# Side-chain swaps in a minibinder against a phage gp6-like head-tail connector protein

The target was a phage gp6-like head-tail connector protein from Hyphomicrobiales.

Target sequence: MTATVIERPEQEPVSLIDMKTYLRVCDDGDDDLIASLITAARVAIETTTGRLMMRQTWRLVLDRWPQGRILRVPIGPLLGLAAARVADVGGGLQAVPPGYFVVDVLSGAGRIALGPDVPAPGLSTAGIELDLVVGYGTDPERVPMPMRQALRQLVAGWYERRGDTAAAATLPAEVAALLAPYRPMRL

Starting binder sequence: DDDDDDDEYKSFAISFLLALLEELIEQAELVKGDEDSFSGLFFKIRLFVKDEIEEALEDDDDDDDDDFDPFDDEDIAEKLDRFEDIIFN

Predicted structure:
């Protein structure tokens, strides 16, 4: 199973203007730096939690369907299935109507059940493509407030200490506490 | 003892993290006018992402043996080298 981003978010979970207000930065001299720190903080949070903050489209490429015909989606929150394609025996990718799938976004686990008409791939590798819509939505206010606050604190910490190359590269304790409810359990 | 699901999730985790790392590379391109401010900062971010990659790829069945270093993976190392090249020149 491999993943590729198809449509990146149209906007960040915290705007440049809002971040500058949080930092108490009044001029425009660091705008490019602060914008890049916003993106870096979003990526750090998405890496830590496996949760994509803003609505975006990802393509999953699979070799085979799961034996129980229920696919567990490893990124979330799952909003929907935009497209599905399955290779025929000649290797040509054929569209499969999304209506042949049952998308479960309510269980919190993000699952896609395969209907009886979903074909098996004619190829042994990379014969299945699924375009998934994931994230909390297009409105930044739909992102959980603890995740948005974690983003602000990461940017603030990096911006205020940008000259200190010796600082540890670990998640600050306050940020880790904000993200704890959204991290996968590791035991 | 190896499960195809475990190999699928490790392959997914690598490609997911590489896609996110590509986004960081593109952002570093946009801001590479102030290299002294950025080199130390993006080095810290790279180390943070490295630690998260290693934790995400840890084998849940055997926590004592880390045979896989994601930064020894050739594809990950190439992406990180591009990231460093953009930040430093």

All structures and outcomes below were computed from a structural model and remain unverified by experiment.

(1) The first candidate, E23W with E26Q, was a poorer predicted binder than the starting design, which remained the incumbent. Both swaps removed a negative charge from the binder's first helix. Neither sequence could be placed reliably on the target, so no contact explained the difference.

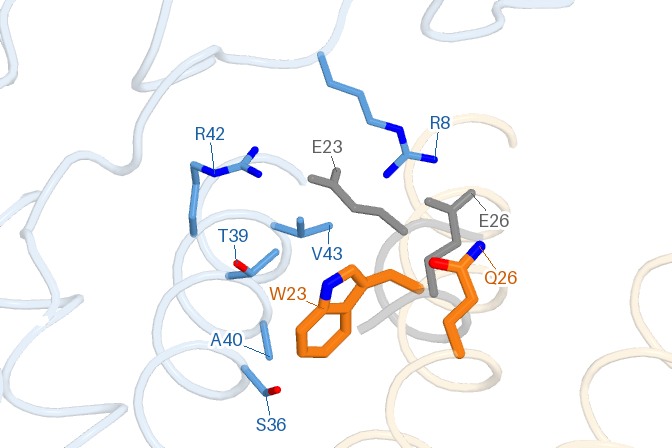
E23W and E26Q near target Arg8, Thr39 and Arg42, with old side chains gray, new ones orange and target residues blue. Dashes in these pictures mark polar contacts in a single prediction; the text counts only contacts that most of the models share.

(2) G33L with G40F was computed to be favorable and became the incumbent. A defined complex emerged, with Leu33 in the binder's loop against target Asp32 and Leu33, and Phe40 in its second helix against target Trp158, Arg161 and Arg162. The new side chains probably supplied nonpolar surface that glycine could not.

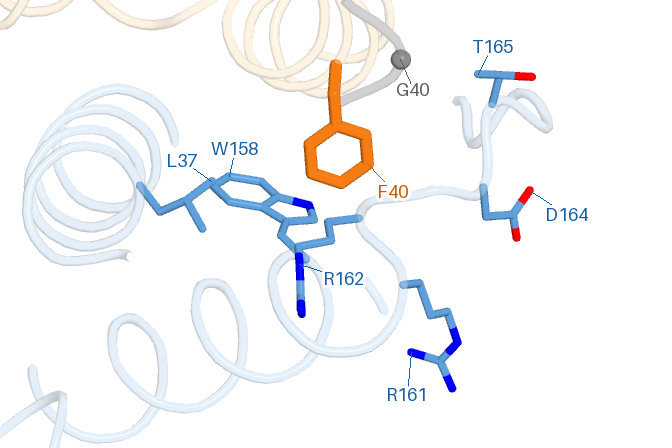
G40F beside target Trp158, Arg161 and Arg162.

(3) L24V with E52I was expected to give a stronger binder, and both swaps were kept. In the first helix, Val24 retained leucine's contacts with target Thr39 and Ala40 and added Val43. In the second, Ile52 touched target Thr48 as well as Thr47, which the glutamate had already reached. Compact nonpolar groups plausibly suited these small, uncharged neighbors.

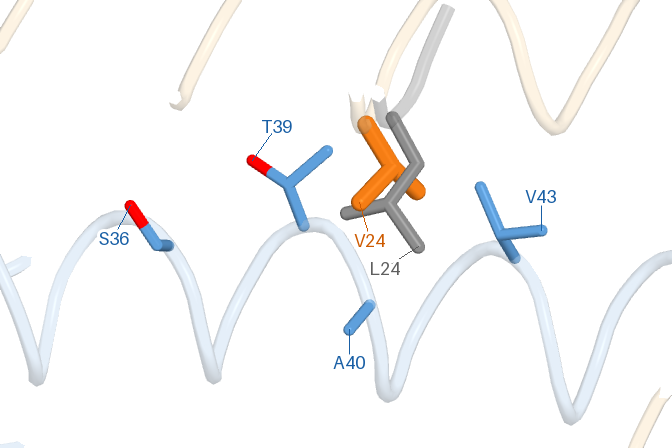
L24V among target Thr39, Ala40 and Val43.

(4) A19W with A28T was predicted to be very harmful and was discarded. In the incumbent's first helix, Ala19 rested on target Trp58 and Ala28 grazed target Ser36; the candidate had no dependable placement. Tryptophan may have been too bulky, although the threonine could also have contributed.

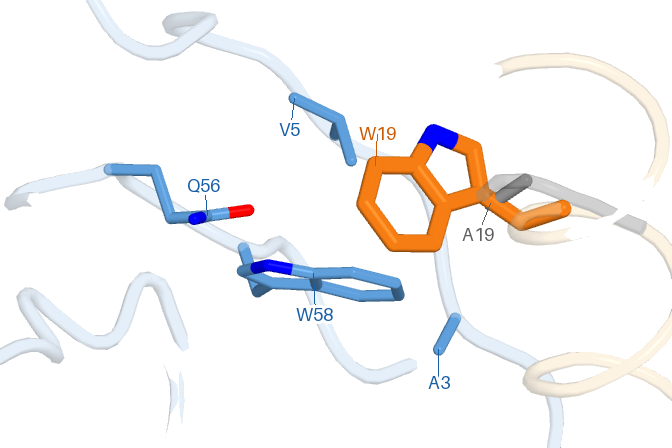
A19W near target Ala3, Val5 and Trp58.

(5) The candidate carrying L20V and S37L was a much poorer predicted binder and was dropped. Binder Leu20 had nestled among target Val43, Glu46, Thr47 and Trp58, while Ser37 lay at the edge of target Leu33. With the swaps, the binding arrangement became uncertain. Valine perhaps fell short of filling the first site, or leucine crowded the second.

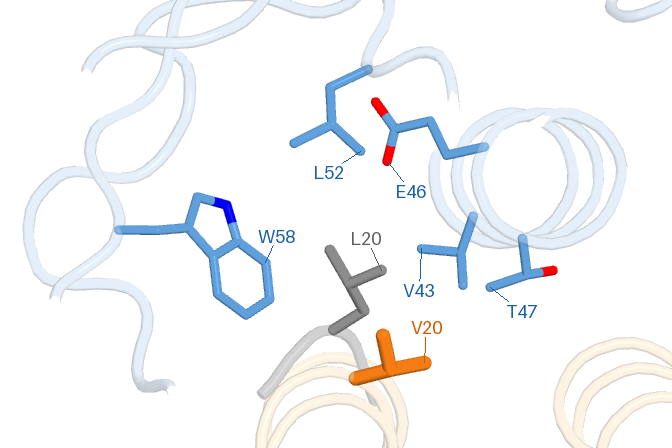
L20V among target Val43, Glu46, Thr47 and Trp58.

(6) D4E with L33Y was computed to be unfavorable, leaving the incumbent in place. Binder Glu4 lost the aspartate's salt bridge to target Arg64, and Tyr33 did not maintain leucine's hold on target Asp32 and Leu33. New contacts, from binder Glu23 to target Arg8 and binder Phe38 to target Leu33 and Ser36, apparently did not compensate.

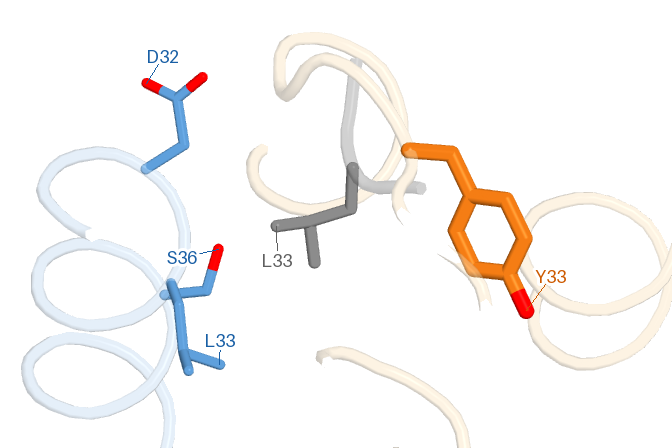
L33Y beside target Asp32, Leu33 and Ser36.

(7) With F16K and F48I, the candidate was expected to be a far weaker binder and was rejected. Binder Phe16 had occupied a pocket formed by target Glu46, Thr47, Gly50, Leu52, Trp58 and Ile75, and Phe48 had met target Ala44 and Leu171. No credible complex remained. Placing a charge in the largely nonpolar pocket was the likelier cause, though neither swap was tested alone.

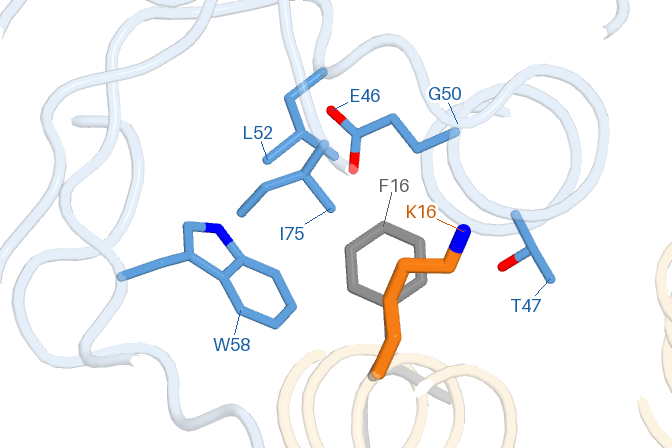
F16K among target Glu46, Thr47, Leu52, Trp58 and Ile75.

(8) A19N with K44L produced a better predicted binder and a new incumbent. Whereas alanine had touched only target Trp58, Asn19 also met Thr4 and Val5 and hydrogen-bonded to the backbone of Ala3 and Val5. A small amide probably suited this target strand as tryptophan could not. Binder Leu44 replaced lysine against target Trp158, and binder Phe40 gained target Ala168. The binder's Asp4 and Phe48 lost target Arg64 and Leu171, respectively.

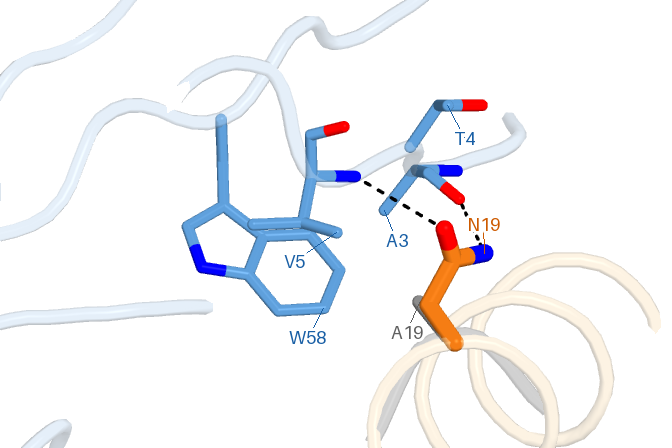
A19N beside target Ala3, Thr4, Val5 and Trp58.

(9) S11E with E23D was predicted to be helpful and was carried forward. Serine had only brushed target Met1 and Thr2, whereas Glu11 lay against both and hydrogen-bonded to the Met1 backbone. Asp23 formed salt bridges with target Arg8 and Arg42, where glutamate had bridged only to Arg42; the shorter acid may have fitted better between them. Binder Gln27 and Ser37 also settled against target Ser36 and Leu33, respectively.

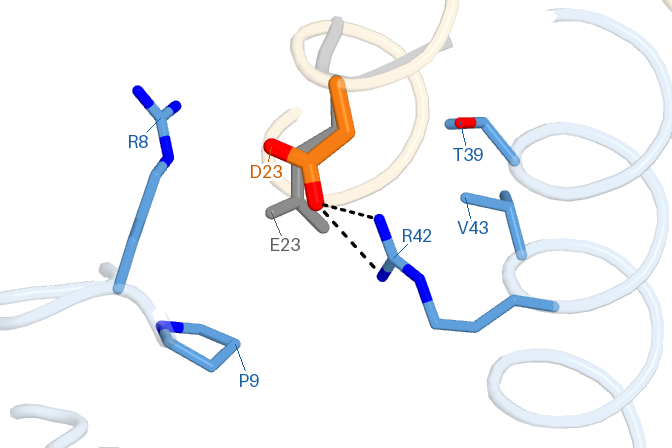
E23D near target Arg8 and Arg42.

(10) E26L with L44K was expected to yield a weaker binder and was set aside. Binder Leu26 reached target Arg8, which glutamate had not held steadily, but could offer it no opposite charge. The restored Lys44 still touched target Trp158, yet binder Gln27 lost target Ser36 and binder Phe40 lost target Ala168. That last contact had arrived with Leu44, suggesting that leucine supported the local packing.

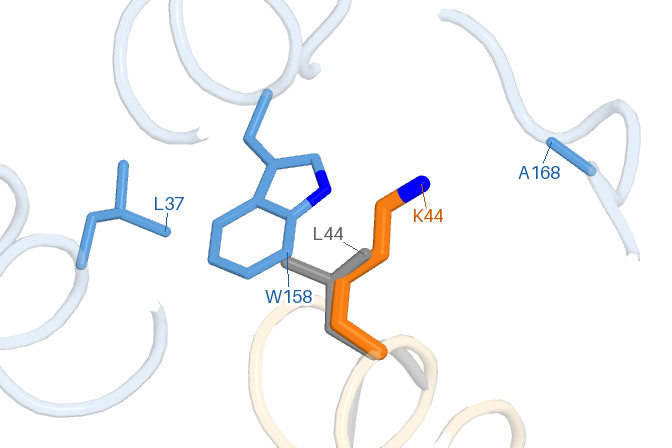
L44K beside target Leu37, Trp158 and Ala168.

(11) The pair L17A and E55A was computed to be unfavorable, and the incumbent stood. Binder position 17 remained marginally in touch with target Thr47, but Ala55 gave up the second helix's salt bridge to target Arg183, a plausible cost. Binder Glu11 also lost its packing against target Met1, while binder Phe40 and Asp59 gained target Thr165 and Arg186, respectively.

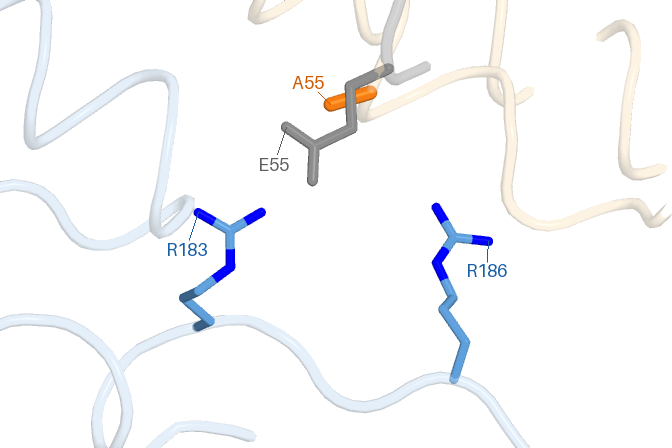
E55A near target Arg183 and Arg186.

(12) A13I with F43D gave a better predicted binder, which took over as incumbent. Binder Ile13 just reached target Thr47, where alanine had no lasting contact, and Asp43 replaced phenylalanine against target Thr165. The benefit may have been indirect, since the binder's Phe40, Leu44 and Phe48 gained target Thr165, Ala168 and Thr47, respectively.

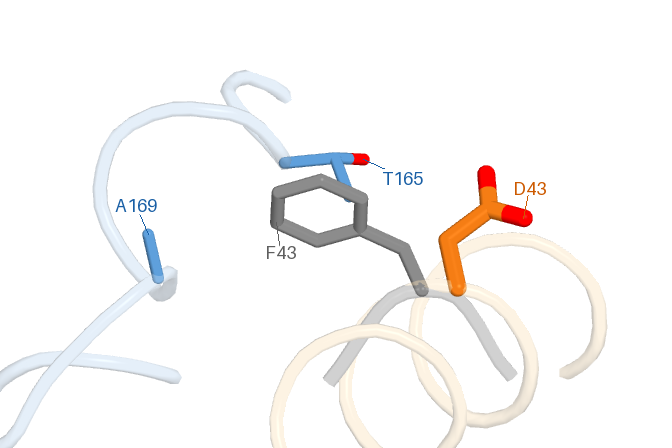
F43D beside target Thr165 and Ala169.

(13) I13S with F48M was predicted to be harmful and was not retained. Binder Ser13 lost isoleucine's light touch on target Thr47. Met48 kept target Ala44 but also lost Thr47, perhaps because a flexible chain covered this helix less well than a flat ring.

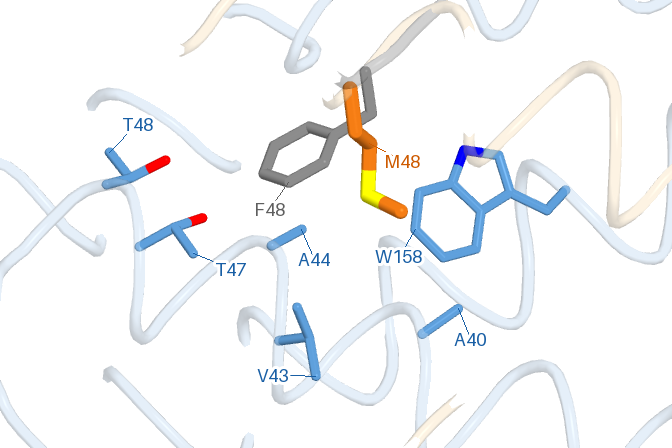
F48M near target Ala44, Thr47 and Thr48.

(14) A poorer predicted binder resulted from L47Y with A56S, so the incumbent was unchanged. In the second helix, Tyr47 added target Thr165 to leucine's contact with Ala169, while Ser56 lost alanine's faint contact with target Arg186. These small changes did not clearly explain the outcome.

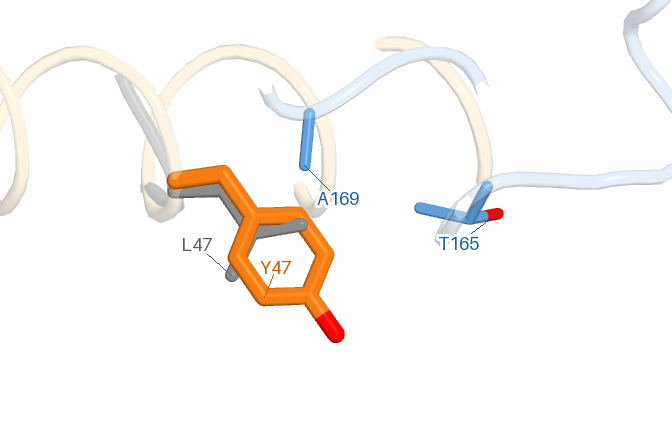
L47Y beside target Thr165 and Ala169.

(15) The candidate with D1P and Y9L was expected to be a weaker binder and was discarded. Neither residue at binder position 1 engaged the target steadily. Leu9 rested on target Leu187, whereas tyrosine had skimmed Arg186. However, binder Glu8 and Glu11 no longer lay against target Met1, and binder Phe48 lost target Thr47, which may have outweighed the gain.

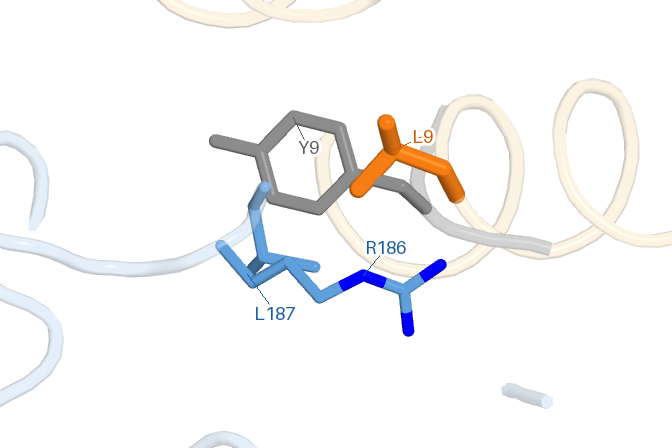
Y9L near target Arg186 and Leu187.

(16) L17A with D51Q was computed to be unfavorable and was rejected. Binder Ala17 still grazed target Thr47, but Gln51 lost the aspartate's slight contacts with target Ala169 and Thr170. Binder Phe48 exchanged target Thr47 for Leu171, binder Ile52 regained target Thr48, and binder Ser37 lost target Leu33. Both candidates containing L17A fell behind, hinting that the leucine mattered, perhaps within the binder's own fold.

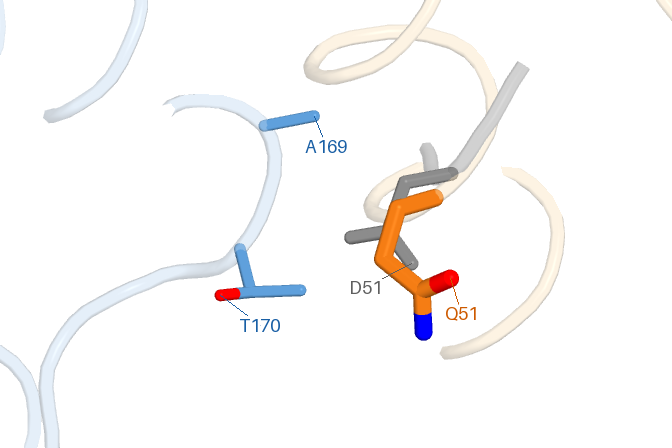
D51Q near target Ala169 and Thr170.

The best design was candidate 12, which carried S11E, A13I, A19N, E23D, L24V, G33L, G40F, F43D, K44L and E52I. It was a far better predicted binder than the starting design, and its interface was modelled with confidence.

Final binder sequence: DDDDDDDEYKEFIISFLLNLLEDVIEQAELVKLDEDSFSFLFDLIRLFVKDIIEEALEDDDDDDDDDFDPFDDEDIAEKLDRFEDIIFN

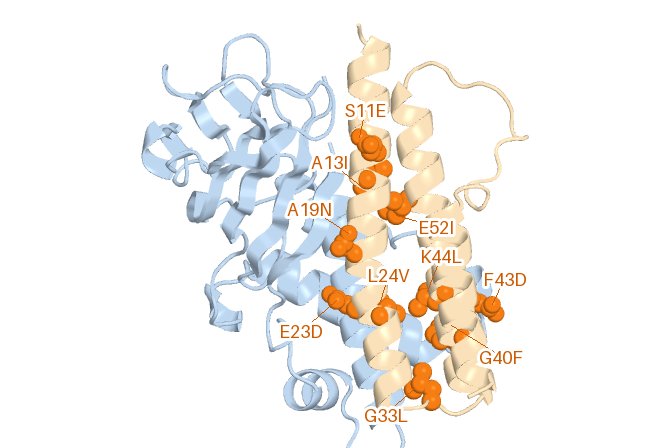
The final complex, with the target pale blue, the binder pale orange and side chains that differ from the start as orange spheres.

The predictions favored a nonpolar core built from both binder helices, although paired swaps left individual contributions uncertain. In the first helix, this meant aromatic Phe16 and aliphatic Leu20 near target Thr47 and Trp58, with compact Val24 against target Thr39 and Val43. Binder Leu33 met target Asp32 and Leu33 from the loop. In the second helix, Phe40 and Leu44 covered target Trp158, and Phe48 and Ile52 covered target Thr47.

Around this core, the model favored polar side chains with specific partners. Binder Glu11, Ser15 and Asn19 hydrogen-bonded to the target's N-terminal backbone. Acids at binder positions 23 and 26 paired with target Arg8, the former also with Arg42, and Glu55 paired with target Arg183.

The predictions argued most strongly against candidates with a charge at binder position 16, a bulky ring at 19 or a shortened side chain at 20. They also disfavored those with tyrosine at 33 or 47, lysine at 44, alanine at 17, isoleucine or methionine at 48, or no acid at 26, 51 or 55.